This site poses the problem of covering exposed tryptophan and aliphatic side chains while satisfying the aspartates and asparagines beside them. It is a largely helical patch, with adjoining loops, on a bacterial phosphatidylinositol kinase, or possibly one domain of it. The binder was a 117-residue nanobody. All structures and binding effects described here were computed, not measured.

Target: MNRKGKVFFNGTPAGVIEQNDDGYIFAYDKEYLEDKSSKPISLTLPMRDEPYTSKTIFPFFDGLIPEGWLLDIATNNWKLNPRDRMGLLLAVCGDCIGAVHIEEIKA

Starting nanobody: QLQLVESGGGLVQAGGSLRLSCTASGSSDAYGWFRQGPGKEREFVASINLSDGRIYYVDSVKGRFTISRDNAKNTLYLQMNSLKSEDTAVYYCAAMVFEEHRIKFHWGKGTRVTVSS

Predicted structure:
């Protein structure tokens, strides 16, 4: 099953995070890379043309998932699965507080 | 459409107190207060989950701020005591709802708090 999220940095589209059967892929948008004012979304994910791949969720994205107050509401009130890190990311980070937010790309 | 209106902001001396209010036009299961200082990102301050009564605070306000709710008035409060200059910010009320498989925030327009030393 493929799930994708459009990643925004300070309101600007920066790239795409994807989960598939083989793991996770993150790639910066070509337009974002060509903008001389662009910054990496994380020091752990420097800007480059080549996609990043990982079998597990990238630590930067996992760190966007709230572990306290919002996770508690999400799992207890709305029954989201706390082990489904991609599902939580797409559910909770659309209106994330901070520089990065994520909009689900629906298939 | 759920609407939130904050009030109670103002100028206060360090060590003083202020109570913020937020009146909601509808209901939600969870509410929170957030703030944005000059040149900074909006940050979490406090939240209340009305379904189980759980309350969270950011560490920098623990013991000084108290979140509460008056169900009859559909009003959320933030009692701010022992105010410090670093508490200077625009304070936003938020309601958190789950719809279309995502968590959606509904924000107020904010109320300004200035703490002078």
């Amino acid at each position: 099953m493929n799930r994708k999220g459009k990643v925004f940095f300070n309101g600007t589209p920066a790239g795409v995070i994807e989960q598939n059967d083989d793991g996770y892929i993150f790639a910066y948008d070509k337009e974002y890379l060509e903008d001389k004012s662009s910054k990496p979304i994380s020091l752990t994910l420097p800007m480059r043309d080549e996609p990043y791949t990982s079998k597990t969720i990238f630590p930067f994205f996992d760190g966007l998932i709230p572990e306290g107050w919002l996770l508690d509401i999400a799992t207890n009130n709305w029954k989201l699965n706390p082990r489904d890190r991609m599902g939580l990311l797409l559910a909770v980070c659309g209106d994330c507080i901070g520089a990065v937010h994520i909009e689900e790309i629906k298939a | 459409q759920l609407q939130l209106v904050e009030s109670g902001g103002g100028l206060v001396q360090a060590g003083g107190s202020l109570r913020l209010s937020c009146t909601a036009s509808g209901s939600s299961d969870a509410y929170g207060w957030f703030r944005q200082g000059p040149g900074k990102e909006r940050e979490f301050v406090a939240s209340i989950n009305l379904s189980d009564g759980r309350i969270y605070y950011v560490d920098s306000v623990k013991g000084r701020f108290t979140i509460s709710r008056d169900n009859a008035k559909n009003t959320l409060y933030l009692q701010m005591n022992s105010l410090k200059s670093e508490d200077t910010a625009v304070y936003y009320c938020a309601a958190m709802v789950f719809e279309e498989h995502r968590i959606k925030f509904h924000w107020g327009k904010g109320t300004r708090v200035t703490v002078s030393s």

Numbering runs sequentially along each chain and follows no antibody scheme. Every substitution was made in the nanobody, on the best design so far, called the baseline.

## Step 1: S47Y+R102V

Ser47 grazed target Trp69, and Arg102 lay against target Ala91. With both replaced, binding was expected to decrease. The variant could not be placed reliably on the target, so neither substitution could be singled out.

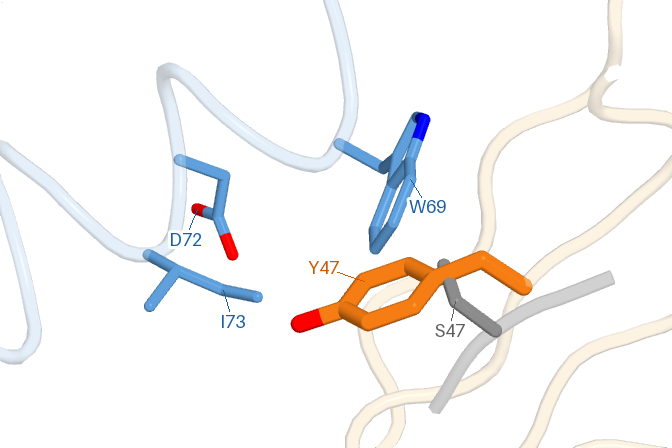
S47Y near target Trp69, Asp72 and Ile73, with the old side chain gray, the new one orange and target residues blue. These views use one predicted model apiece and draw its polar contacts as dashes; the text counts only contacts that most of the models share.

## Step 2: R102Y

Here only Arg102, resting on target Ala91, was changed. The prediction was that this variant may well bind less tightly than the baseline. No dependable binding geometry emerged to explain why.

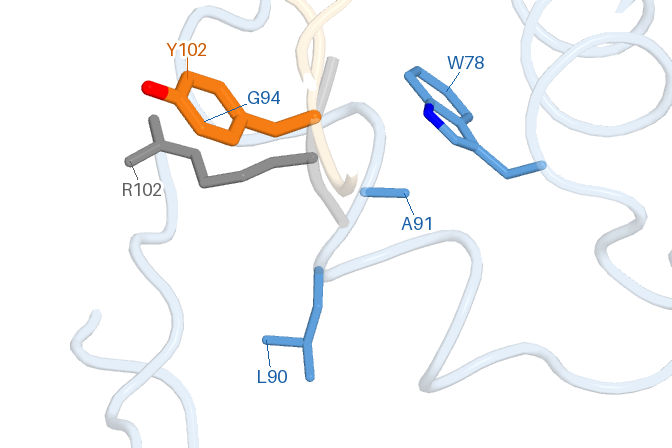
R102Y with target Trp78, Leu90 and Ala91.

## Step 3: Y56K+V97N

Tyr56 covered target Gly68, Trp69 and Asp72, whereas Val97 only brushed target Trp78. Predicted binding after the change was far worse, and the complex was poorly defined. Losing the broad aromatic surface was a plausible cause, although Asn97 may have contributed.

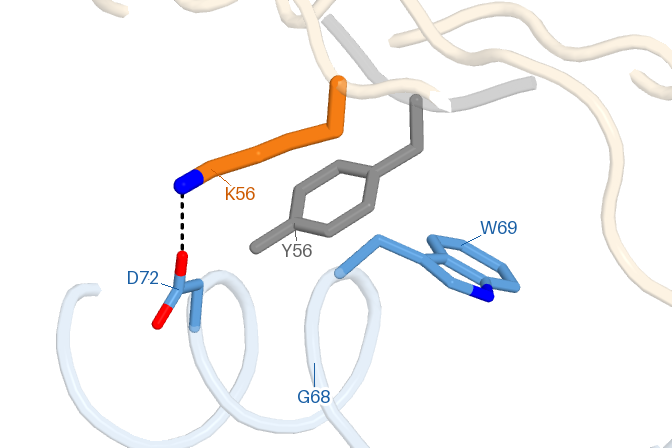
Y56K beside target Gly68, Trp69 and Asp72.

## Step 4: S51I+M96V

Ser51 hydrogen-bonded to target Asn77, and Met96 leaned on target Trp69. The computed effect on binding was about neutral, so the starting design remained the baseline. Ile51 traded the hydrogen bond for packing against Asn77, and Val96 still reached Trp69. Both may have been tolerated, or their effects may have cancelled.

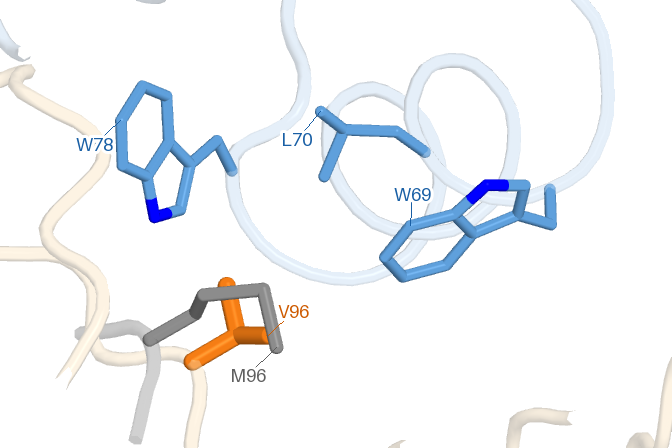
M96V among target Trp69, Leu70 and Trp78.

## Step 5: S51I+V97T

Ser51, the partner of target Asn77, was replaced again, now together with Val97 at the fringe of target Trp78. This pair was a predicted improvement and became the baseline.

Ile51 packed against Asn77, while Thr97 stayed peripheral. Nearby, the binder's Asp52 no longer sat close to the like charge of target Asp72 and hydrogen-bonded to target Asn76, and the binder's Tyr56 gained a hydrogen bond to Asp72. This better polar arrangement may explain the gain, though neither substitution was tested alone.

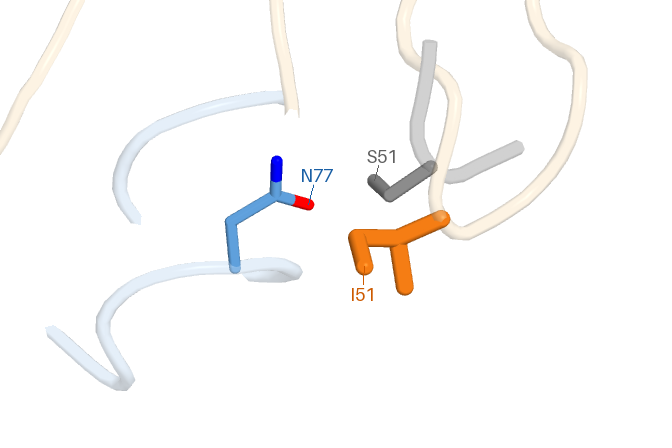
S51I next to target Asn77.

## Step 6: H101G+I103M

His101 scarcely met target Ala91. Ile103 sat among target Leu70, Trp78, Ala91 and Val92, with a main-chain hydrogen bond to Ala91. Modelled affinity came out higher than before, and both substitutions were kept.

Met103 preserved that bond and the packing against Leu70, Trp78 and Val92, while Gly101 remained marginal. The binder's Phe105 exchanged target Leu70 for Ile97. Target Asp72 took a hydrogen bond from the binder's Asn49 in place of Tyr56, but again lay near the binder's Asp52. A flexible methionine and a glycine may have let the loop settle better, though their shares could not be separated.

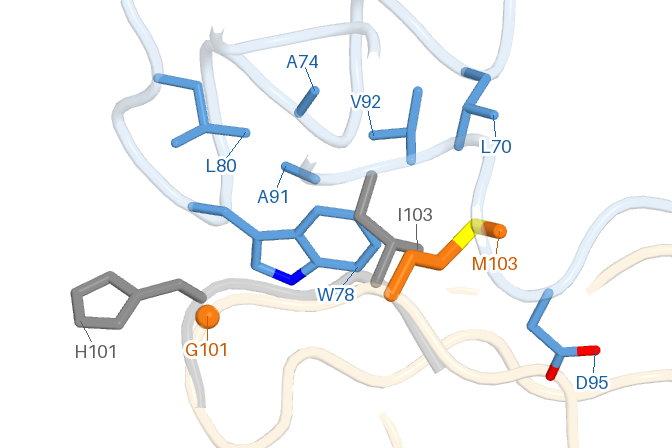
H101G+I103M with target Leu70, Trp78, Ala91 and Val92.

## Step 7: D52T+F105Y

Asp52 hydrogen-bonded to target Asn76 and lay close to target Asp72. Phe105 contacted target Trp69, Asp95 and Ile97, with a backbone hydrogen bond to Asp95. Once both were substituted, binding was expected to increase, and the pair was carried forward.

Thr52 hydrogen-bonded to Asp72 and rested against Asn76, while Tyr105 reproduced the phenylalanine's contacts. Turning a charge repulsion into a hydrogen bond seemed the likelier explanation, but a contribution from the tyrosine could not be excluded.

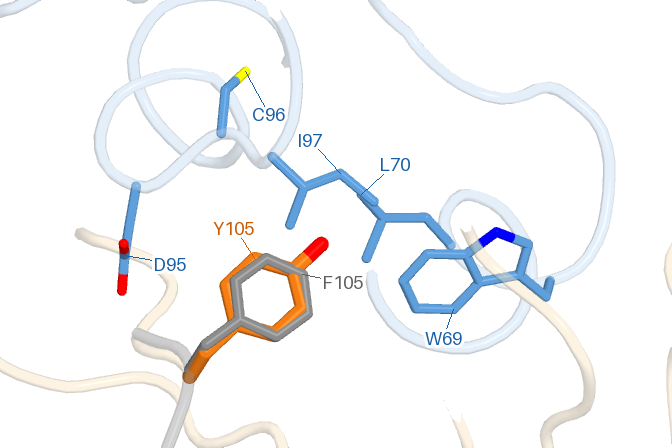
F105Y against target Trp69, Asp95 and Ile97.

## Step 8: T97I+F98I

Thr97 skimmed target Trp78, and Phe98 spanned target Trp78 and Leu80. In the prediction, the variant appeared to bind less tightly than the baseline. Ile97 added no real contact, and Ile98 kept Trp78 but lost Leu80, suggesting that a shorter, branched side chain could not match the ring's reach.

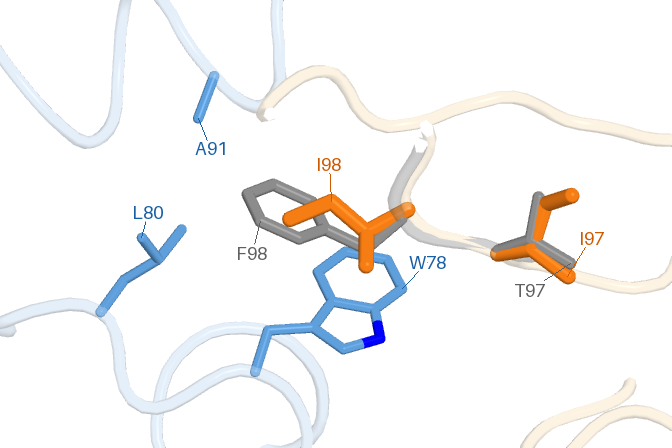
T97I+F98I near target Trp78 and Leu80.

## Step 9: D29G+G101A

Asp29 and Gly101 made only glancing contact, with target Asn77 and Ala91 respectively. Computed binding afterwards was roughly on par with the baseline, which was retained. Gly29 formed a backbone hydrogen bond to Asn77, Ala101 stayed at the edge, and the binder's Asn49 lost its packing against target Ile73. These small changes may have offset one another.

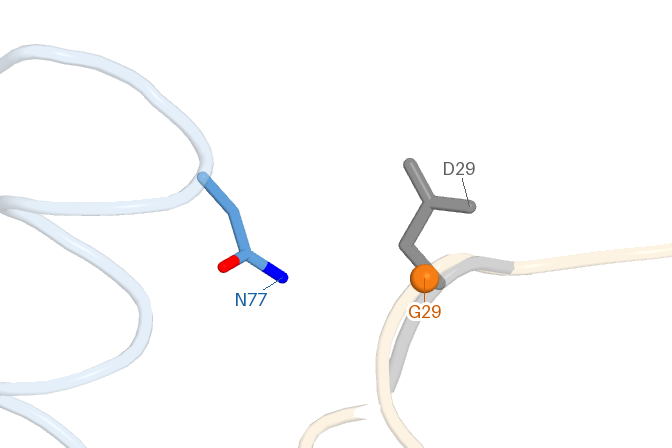
D29G beside target Asn77.

## Step 10: R102Y

In the current baseline, Arg102 only just reached target Ala91. The predicted effect of tyrosine here was an improvement, and it was adopted.

Tyr102 packed against target Glu104, on a strand, and hydrogen-bonded to it, which probably extended the interface usefully. The same substitution had been unfavorable in step 2. The intervening changes, perhaps those at neighboring positions 101 and 103, apparently gave the ring a setting it could use.

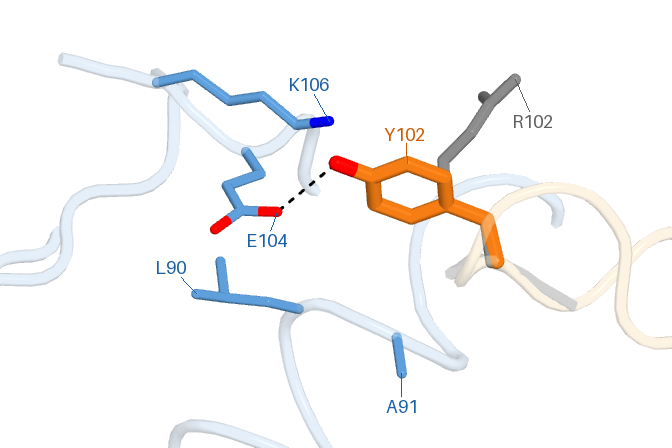
R102Y with target Leu90, Ala91, Glu104 and Lys106.

## Step 11: T52Q+Y56M

Thr52 hydrogen-bonded to target Asp72 and touched target Asn76, while Tyr56 lay across target Gly68, Trp69 and Asp72. This variant was a large predicted regression. Gln52 kept Asn76 but lost the hydrogen bond, Met56 no longer covered Gly68, and the binder's Arg54 stopped packing against Asp72. Together the substitutions seem to have loosened the fit around that aspartate.

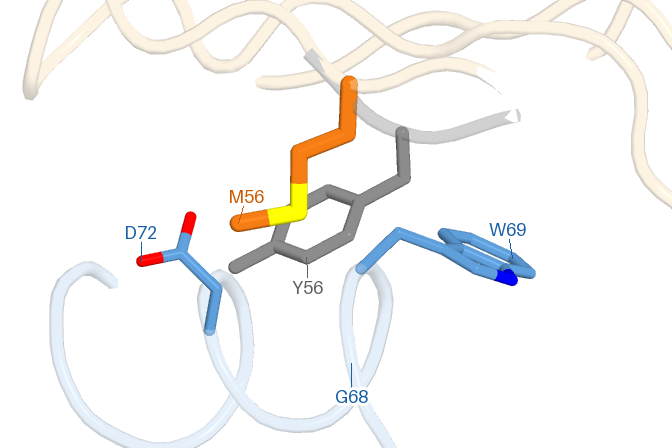
Y56M facing target Gly68, Trp69 and Asp72.

## Step 12: S47R+Y56L

Ser47 by now packed against target Trp69, which Tyr56 also covered along with target Gly68 and Asp72. Replacing both left modelled affinity far lower, with no trustworthy placement of the binder. A bulky arginine may have crowded Trp69, or leucine may have been a poor stand-in for a flat ring.

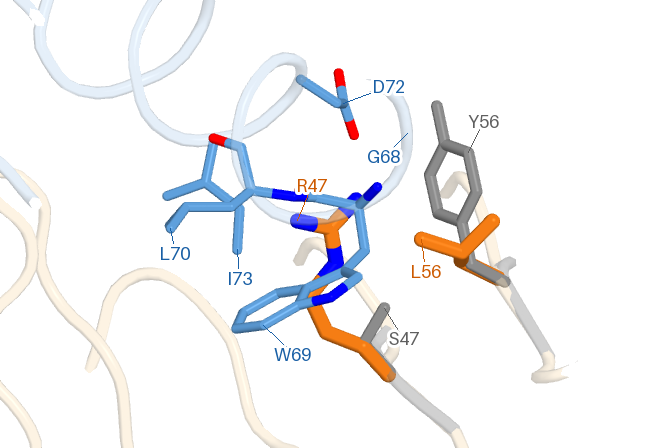
S47R+Y56L laid onto the earlier design's pose, near target Gly68, Trp69 and Asp72.

## Step 13: N49G+Y102F

Asn49 bridged target Asp72 and Asn77 with hydrogen bonds, and Tyr102 bonded to target Glu104. With these substitutions, binding was expected to fall sharply. Gly49 made no lasting contact, and Phe102 still lay against Glu104 but had no hydroxyl to offer. The lost hydrogen bonds were the likely cause, and new contacts between the binder's Asp29 and target Trp78 did not make up for them.

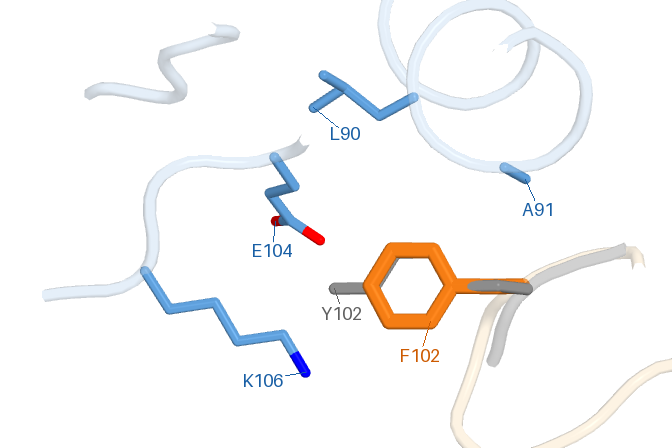
Y102F near target Leu90, Glu104 and Lys106.

## Step 14: F98I+M103Q

Phe98 covered target Trp78 and Leu80, and Met103 nestled among target Leu70, Trp78 and Val92. The variant was predicted to bind far less tightly. Ile98 again lost Leu80, while Gln103 kept the methionine's contacts, including the main-chain bond to target Ala91. The larger loss than in step 8 hinted at a cost for placing a polar amide among hydrophobic groups, though the backgrounds differed.

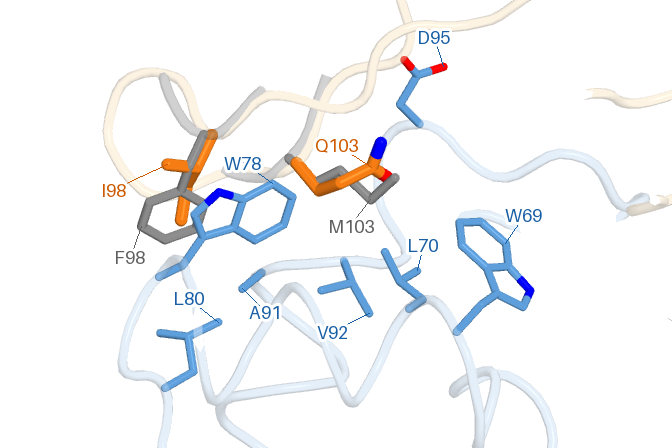
F98I+M103Q among target Leu70, Trp78, Leu80 and Val92.

## Step 15: Y56K+G101M

Tyr56 rested on target Gly68, Trp69 and Asp72, and Gly101 was just within reach of target Ala91. Computed binding after the change was far worse. Met101 remained peripheral, Lys56 touched only Trp69, and the binder's Thr52 lost its bond to Asp72. Lysine formed no salt bridge with that aspartate, so it apparently gave up the ring's packing for nothing in return.

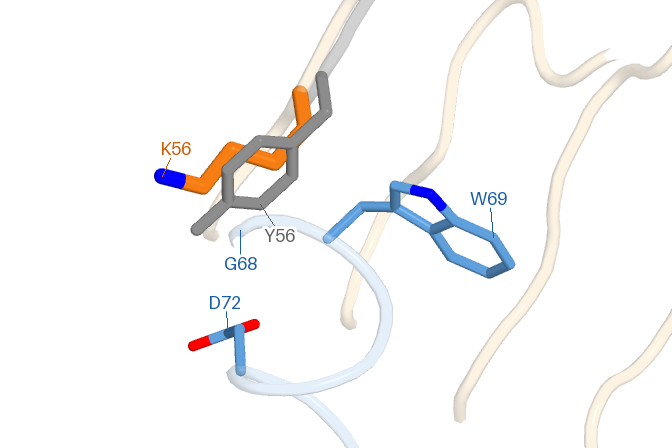
Y56K with target Gly68, Trp69 and Asp72.

## Step 16: R54N+I55T

Arg54 packed against target Asp72 and formed a salt bridge with it, while Ile55 had no consistent target contact. The predicted effect was about neutral, and the baseline stood. Asn54 kept the packing and hydrogen-bonded to Asp72, which also gained a bond from the binder's Tyr56. Thr55 stayed out of the interface. Neutral donors thus seemed able to replace the salt bridge.

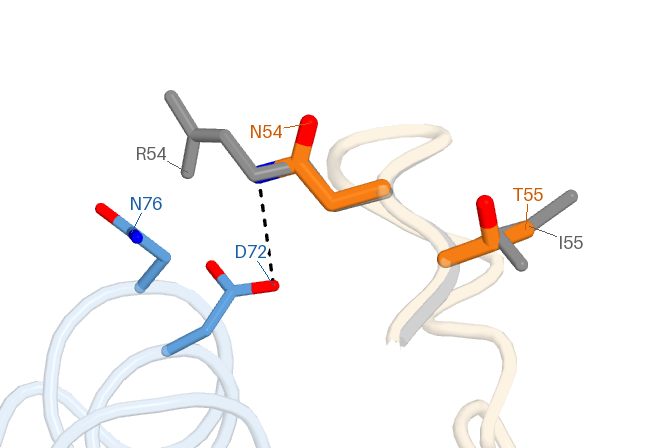
R54N+I55T near target Asp72 and Asn76.

## The best design and what the target wants

The best design was the one from step 10, carrying S51I+D52T+V97T+H101G+R102Y+I103M+F105Y. It was predicted to bind far better than the start, with a confidently modelled interface.

Final nanobody: QLQLVESGGGLVQAGGSLRLSCTASGSSDAYGWFRQGPGKEREFVASINLITGRIYYVDSVKGRFTISRDNAKNTLYLQMNSLKSEDTAVYYCAAMTFEEGYMKYHWGKGTRVTVSS

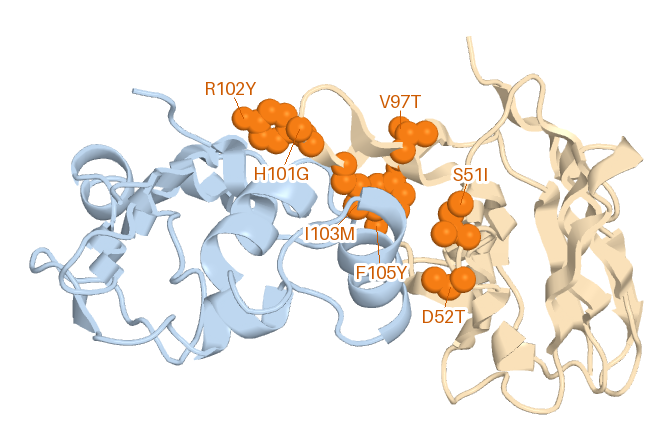
The whole final complex, with the target pale blue, the binder pale orange and the side chains that differ from the start as orange spheres.

The predictions favored broad nonpolar cover over the target's tryptophans. The binder's Phe34, Phe44, Tyr56, Met96 and Tyr105 surrounded target Trp69, while Phe98 and Met103 covered target Trp78 and its aliphatic neighbors. That argues for aromatic rings at binder positions 56, 98 and 105 and a hydrophobic side chain at 103, with the backbone bonds to target Ala91 and Asp95 preserved.

Along the polar edge they favored hydrogen-bond donors: Asn49, Thr52 and arginine or asparagine at 54 facing target Asp72, and Tyr102 facing target Glu104, provided the surrounding sequence suited it. Binder positions 29 and 55 looked permissive. Most of this evidence came from paired substitutions, but it weighed against an acidic side chain near target Asp72, a polar one at 103, a smaller one at 98 and, most consistently, the loss of Tyr56.